# Minibinder designs against a DUF2190 family protein

Target, a DUF2190 family protein: MAKAAYYQKADVIDYTNTGEAIGYHDVVVMGSLVGVAEEEIASNTTGAVAIVGAYSLPTDAADITVGMPVYWDASSGKAVKENSGSLPCAGVAVGASASGSVPVKLNVLSAVAG

Starting minibinder: GPPLPEWLRRLLAIEDPEENIEEVAEVFREALRENGGRFPAEVRRYRREQFPDPEPYDRVADLVYGQ

Predicted starting complex, target first:
Amino acid sequence: MAKAAYYQKADVIDYTNTGEAIGYHDVVVMGSLVGVAEEEIASNTTGAVAIVGAYSLPTDAADITVGMPVYWDASSGKAVKENSGSLPCAGVAVGASASGSVPVKLNVLSAVAG
Amino acid sequence: GPPLPEWLRRLLAIEDPEENIEEVAEVFREALRENGGRFPAEVRRYRREQFPDPEPYDRVADLVYGQ
Repeated sequence: MAKAAYYQKADVIDYTNTGEAIGYHDVVVMGSLVGVAEEEIASNTTGAVAIVGAYSLPTDAADITVGMPVYWDASSGKAVKENSGSLPCAGVAVGASASGSVPVKLNVLSAVAG
Repeated sequence: GPPLPEWLRRLLAIEDPEENIEEVAEVFREALRENGGRFPAEVRRYRREQFPDPEPYDRVADLVYGQ
């Protein structure tokens, strides 16, 4: 009978990049996870991606406040406050948006995840 | 067995890595230079064992990659 076993703490994971090269501190979408690259990760290589913690993400939205869900729009390279379609949820804001960025605690589930 | 690379011996000799991030970053830069700009598996294992939390690791990474 198969059982679960401890694997790792997983606040930072080893991600195998099968897409285009990922730059340091790029936001990385990995299925339903949203992470931040902690190294440069070339195509078809493995590198560190953080999936826990609060990271300052770029945004054009001036009205994000603590507790709001925040989504990642890869086409614009920006965090957005509205899920226009199937954008992945990056997490929840832990500070107000200001000066073109917003602090987001990664992978906190939002009530509107779908 | 075969001798370890010098950077790996230096890395494993660092006491309290989370308190000595500048030295860790220096050794990481050497590891990248010797491995074509990529971290080898030994660095990934070191990260998992010595830097399980994002904040201390981000500080090391910022010394290596940040401007």

All structures and outcomes here are model predictions, and none has been checked by experiment.

Design 1. The binder variant with D53→V, D58→V and Y65→I was compared with the starting sequence, the initial working design, and its predicted binding was far worse. Loop residue D53 had formed a salt bridge with target K9. In helix 4, D58 had hydrogen-bonded to target H25, and Y65 had rested against target Y24, E39 and E40. Valine can make neither polar interaction, which may explain why no reliable complex emerged.

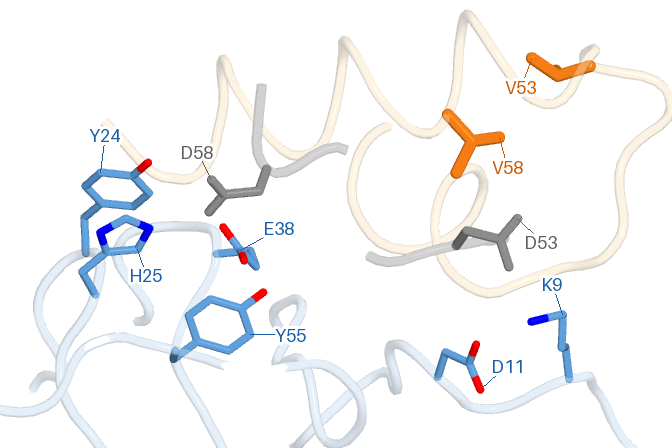
D53→V and D58→V overlaid on the earlier pose near target K9, D11, H25 and E38, with old side chains gray, new ones orange and target residues blue. Only one of the repeated predictions is pictured each time, with dashes for its possible hydrogen bonds; the description keeps to bonds found in a majority of the models.

Design 2. R47→V, D53→E and D62→Y: a far worse binder in the prediction, with no dependable pose. R47, in helix 3, had paired with target D14 and hydrogen-bonded to the backbone of target V12, and a valine side chain can do neither. The hydrogen bonds from D62 in helix 4 to target Y24 were also at stake, so the cause could not be isolated.

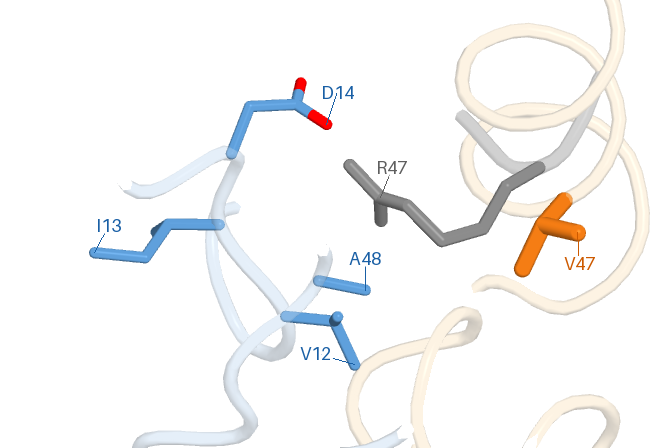
R47→V overlaid on the earlier pose, beside target V12 and D14.

Design 3. In the P54→F, Y57→S variant, predicted recognition of the target was far poorer than in the working design. Both positions lie in helix 4, where P54 had touched target D11 and V12, and Y57 had leaned on target E38. The variant could not be placed confidently. Added bulk at 54 or the missing ring at 57 may have spoiled the fit.

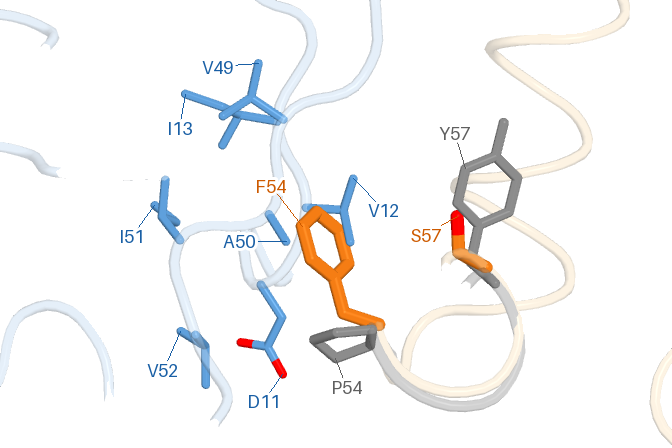
P54→F and Y57→S overlaid on the earlier pose, near target D11, V12 and V52.

Design 4. The R44→S, D58→L variant was judged by the model to bind far worse, and its placement was uncertain. R44 in helix 3 had lain against target strand residues D14 and T46, which serine is probably too short to cover. Leucine removed the negative charge near target E38, but also the group that had hydrogen-bonded to target H25.

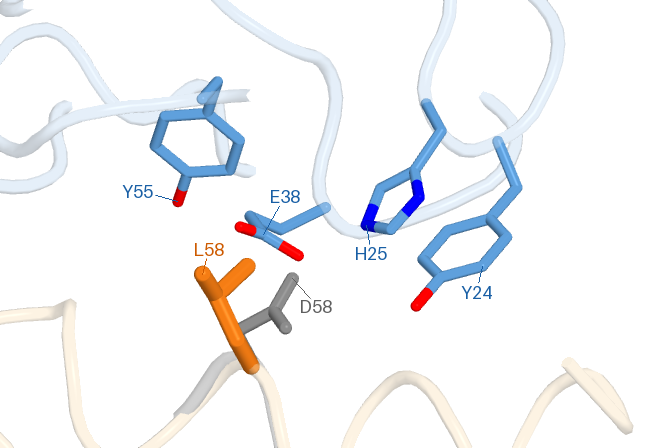
D58→L overlaid on the earlier pose, near target H25 and E38.

Design 5. R47→Y, R48→I and D58→A: far weaker predicted binding. The neighboring arginines in helix 3 had both formed salt bridges with target D14, and their replacements left that acid without its positive partners. Alanine also could not hydrogen-bond to target H25. Any of these losses could underlie the lack of a settled pose.

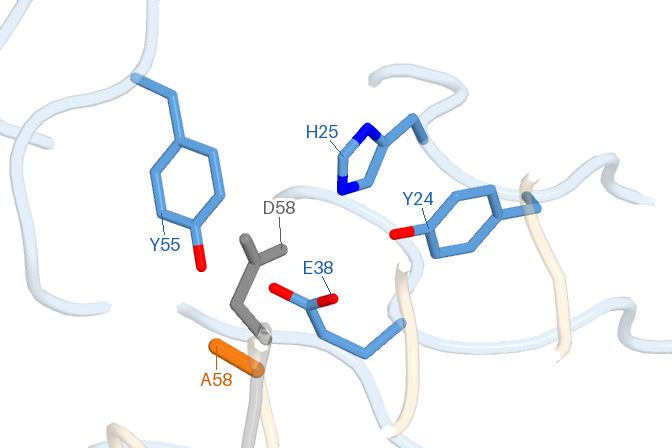
D58→A overlaid on the earlier pose, near target Y24, H25 and E38.

Design 6. With V27→I, P54→F and G66→N, predicted recognition was about equal to that of the working design, which was kept. Position 27 in helix 2 made no lasting target contact, and loop position 66 only grazed target Y24, before and after. F54 spread across target D11, A50, V52, G53 and Y55 and made a backbone hydrogen bond to D11.

Elsewhere, binder D53 gained packing against target K9, and D58 switched its hydrogen bond from target H25 to Y55. Binder A61 lost its packing on target Y24, and D62 lost a hydrogen bond to it. Gains and losses may have cancelled. Since phenylalanine fitted here, Y57→S became the likelier problem in design 3.

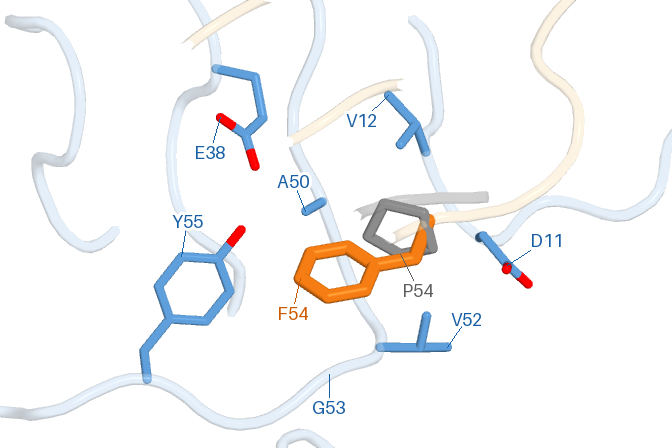
P54→F among target D11, A50, V52, G53 and Y55.

Design 7. The R44→H, R47→Q, Y65→W variant was assessed against the working design, and its modelled binding was far worse, with no trustworthy pose. Tryptophan preserved an aromatic ring at the position facing target Y24. Histidine and glutamine, however, are shorter than arginine and largely or wholly uncharged, probably a poor match for target D14.

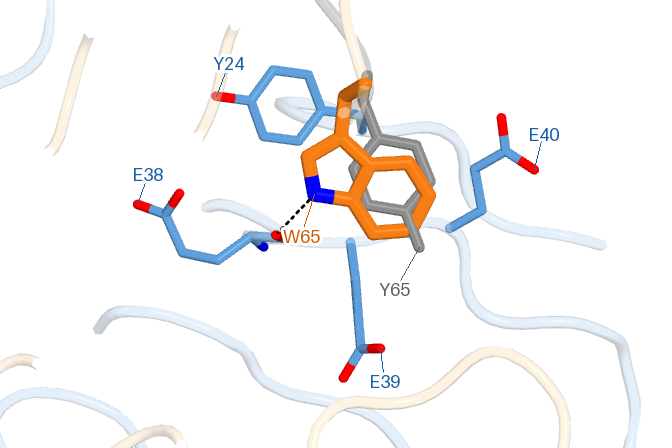
Y65→W near target Y24, E39 and E40.

Design 8. F39→L and D53→N: expected to be a far worse binder. Loop residue F39 had rested on target E39, and leucine offers a smaller surface. Asparagine has aspartate's shape but lacks the charge for a salt bridge with target K9. The complex was too uncertain to show which mattered more.

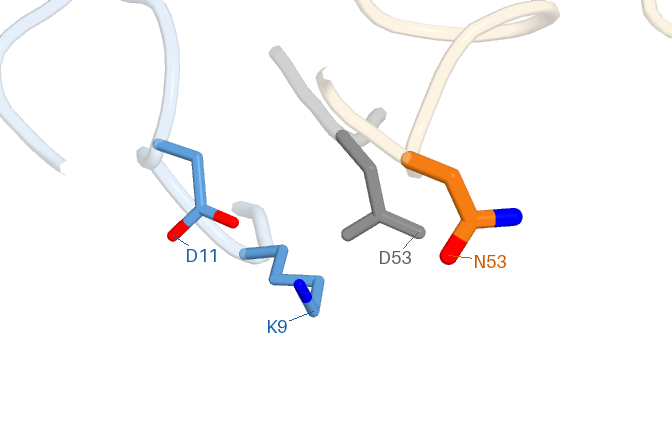
D53→N near target K9 and D11.

Design 9. In the R47→Y, P52→L, Y57→L variant, computed recognition was far poorer, and no convincing arrangement was found. Besides removing the charge facing target D14 and the ring against target E38, these edits replaced the loop proline that had touched target K9. Proline restricts the backbone, so the loop may also have loosened.

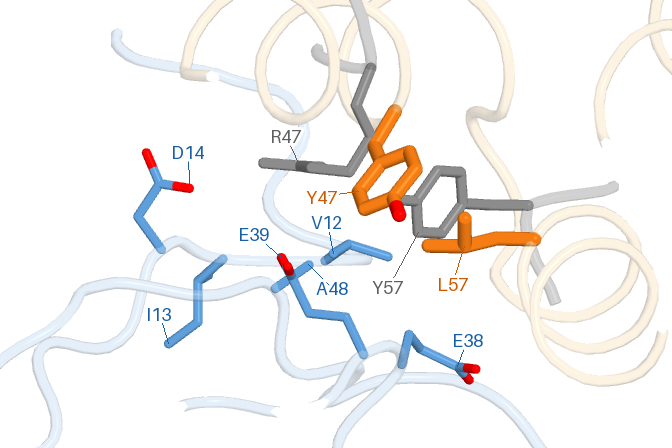
R47→Y and Y57→L near target V12, D14 and E38.

Design 10. The R47→E, Y57→K variant was predicted to bind far worse and had no well-defined pose. Glutamate put a negative charge where arginine had paired with target D14, probably turning attraction into repulsion. Lysine could in principle attract target E38, but any such benefit did not rescue the combination.

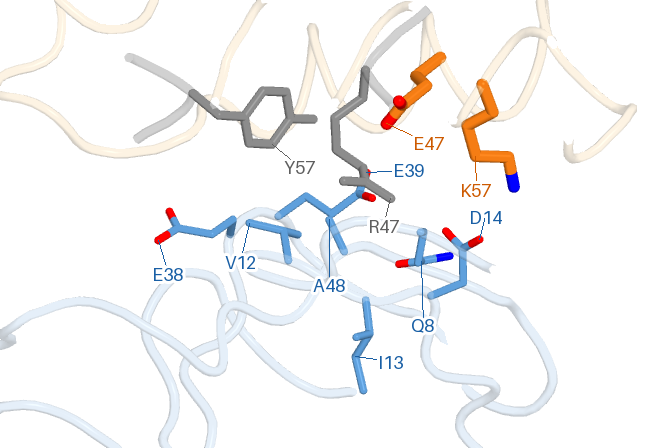
R47→E and Y57→K near target V12, D14, E38 and E39.

Design 11. P52→Y and A61→L: a far worse binder by prediction. Both edits enlarged compact residues that already touched the target, P52 at K9 and A61, in helix 4, at Y24. Crowding is a plausible reason, though the model gave no reliable complex in which to check it.

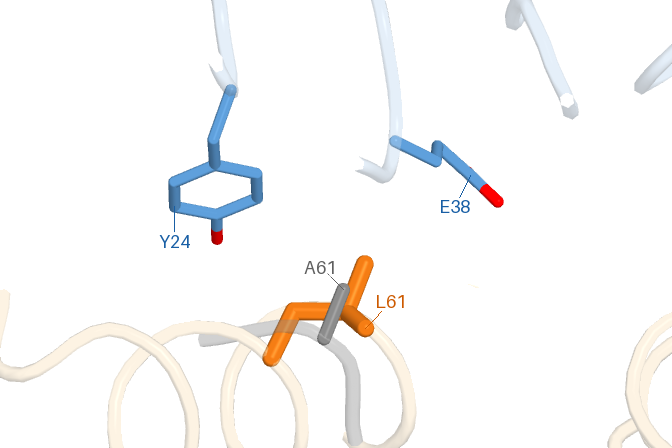
A61→L near target Y24 and E38.

Design 12. With P54→A, D58→T and A61→S, predicted recognition fell far below that of the working design, and the binder's position was unresolved. All lie in helix 4, where the original residues had met target D11 and V12, H25 and E38, and Y24, respectively. Every variant replacing D58 had fared badly, making threonine a suspect, but never an isolated one.

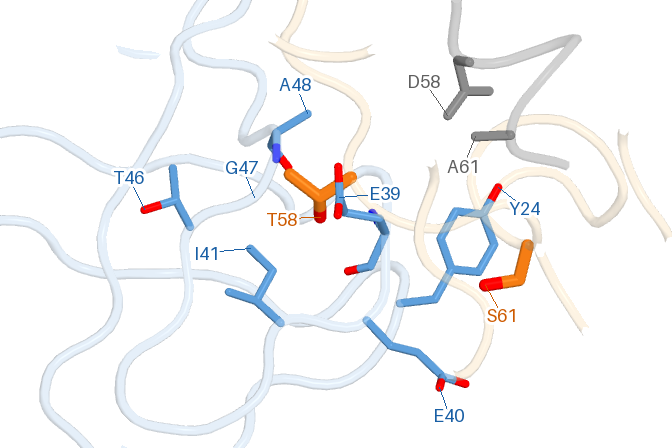
D58→T and A61→S overlaid on the earlier pose, with target Y24, E39 and E40.

Design 13. The R47→G, Y65→W variant was judged far worse in predicted binding, again without a credible pose. Glycine removed the whole side chain that had reached target V12 and D14, and it tends to destabilize helices. As in design 7, the loss of R47 obscured whatever tryptophan did beside target Y24.

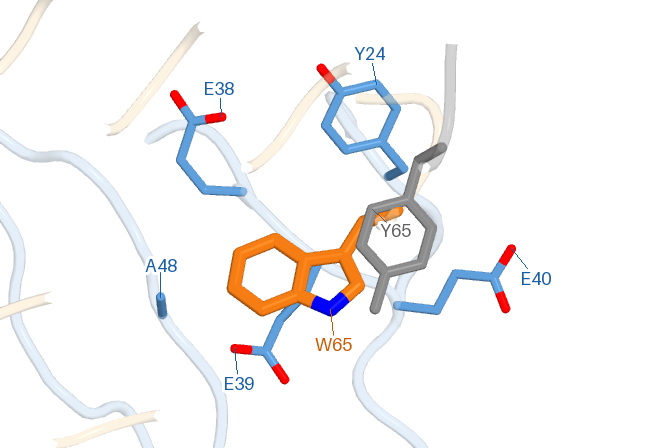
Y65→W overlaid on the earlier pose, near target Y24, E39 and E40.

Design 14. P54→D, D62→E and Y65→W: a far better binder in the prediction, and the new working design. D54 made a backbone hydrogen bond to target D11 and hydrogen-bonded to the backbone of target G53. It packed against target D11 and V52, despite sharing D11's charge. Unlike proline, aspartate has a backbone NH to donate, which may have helped.

E62 kept the hydrogen bonds to target Y24, and W65 covered target Y24, E39 and E40 as tyrosine had, perhaps more fully. No single edit could be credited, but tryptophan's success in this company pointed to the arginine edits as the trouble in designs 7 and 13.

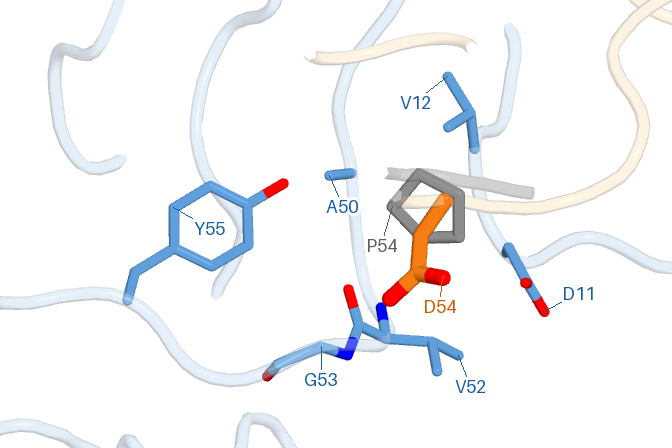
P54→D near target D11, V52 and G53.

Design 15. In the D54→S, A61→S variant, predicted recognition improved over the working design, and both edits were carried forward. S54 kept the backbone hydrogen bond to target D11 without the adjacent like charge. It hydrogen-bonded to the target backbone at V52 instead of G53, though aspartate's packing was lost. S61 retained alanine's contacts with target Y24 and E38 and added a hydrogen bond to the E38 backbone. Either small hydroxyl side chain may have supplied the gain, and A61→S alone was unlikely to have spoiled design 12.

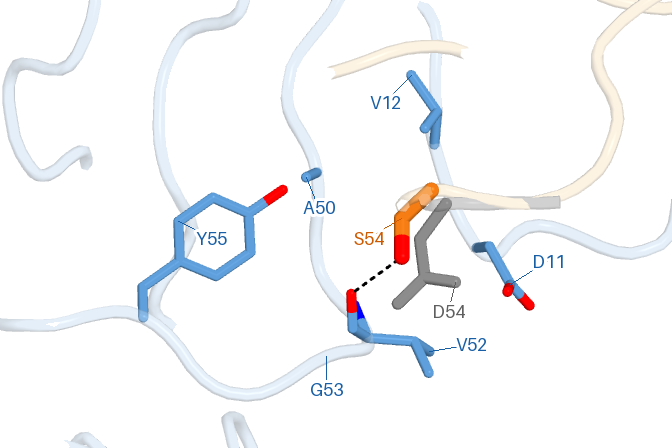
D54→S near target D11, V52 and G53.

Design 16. The R38→A, P52→G variant was compared with design 15, and its computed binding was far worse. Loop residue R38 had touched target T45, whereas alanine made no steady contact. G52 merely brushed target K9 and D11, where proline had packed against K9.

The interface also rearranged. Binder R47 gave up the target V12 backbone and gained a hydrogen bond to the target E38 backbone and a salt bridge with target E39. Binder R44 exchanged packing on target D14 for a salt bridge, and F39 lost contact with target E39. The new polar contacts apparently did not make up for those lost.

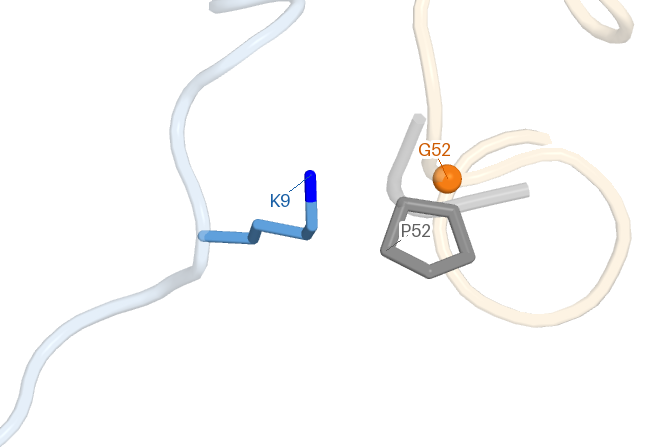
P52→G beside target K9.

Design 17. R44→V and D53→E: far weaker expected binding than design 15. Valine scarcely reached target D14 and no longer touched target T46. E53 lay against target K9 but lost the salt bridge, even though it kept the negative charge and no longer sat close to target D11. Side-chain length seemed to matter at one or both sites.

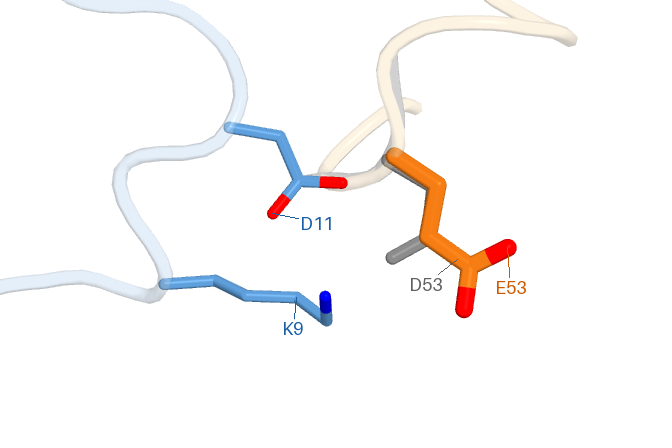
D53→E near target K9 and D11.

Design 18. In the D53→E, W65→I variant, modelled recognition was far poorer than in the working design, and no firm pose was obtained. Glutamate may again have been too long to pair with target K9, while isoleucine lacked the broad ring that had covered target Y24, E39 and E40.

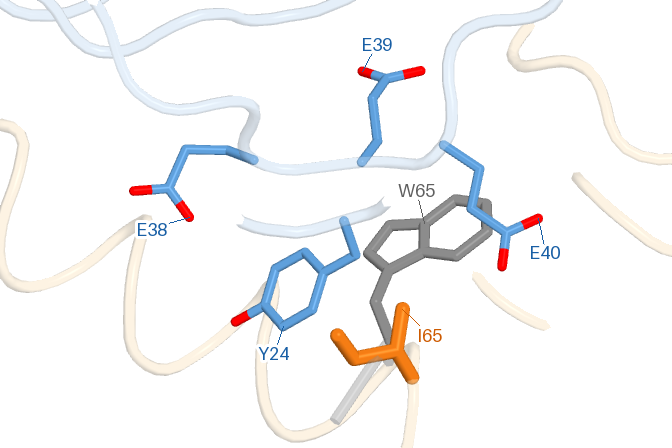
W65→I overlaid on the earlier pose, near target Y24, E39 and E40.

Design 15 was the best overall. It differed from the start by P54→S, A61→S, D62→E and Y65→W, had a confidently modelled interface, and was predicted to bind far better.

Final minibinder: GPPLPEWLRRLLAIEDPEENIEEVAEVFREALRENGGRFPAEVRRYRREQFPDSEPYDRVSELVWGQ

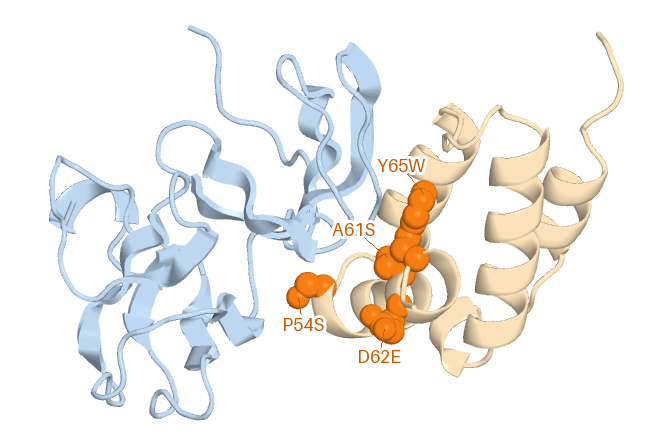
The final complex, with the target pale blue, the binder pale orange and side chains that differ from the start as orange spheres.

Against this target, the predictions favored long, positive side chains on binder helix 3: R47 and R48 paired with target D14, R47 also held the target V12 backbone, and R44 covered target D14 and T46. In the binder's loops, they favored keeping R38 against target T45, F39 against target E39, and P52 with the short, acidic D53 at target K9.

Along binder helix 4, they favored small hydroxyl side chains at 54 and 61 for hydrogen bonds to the target backbone, D58 for target H25, and an acid at 62 for target Y24. Aromatic rings were preferred at 57, against target E38, and at 65, against target Y24, E39 and E40.

The predictions argued against removing the positive charge facing target D14, neutralizing or lengthening binder D53, replacing P52 or D58, enlarging position 61 to leucine, or giving up either ring. Because every design combined edits, these preferences remain inferences about individual positions.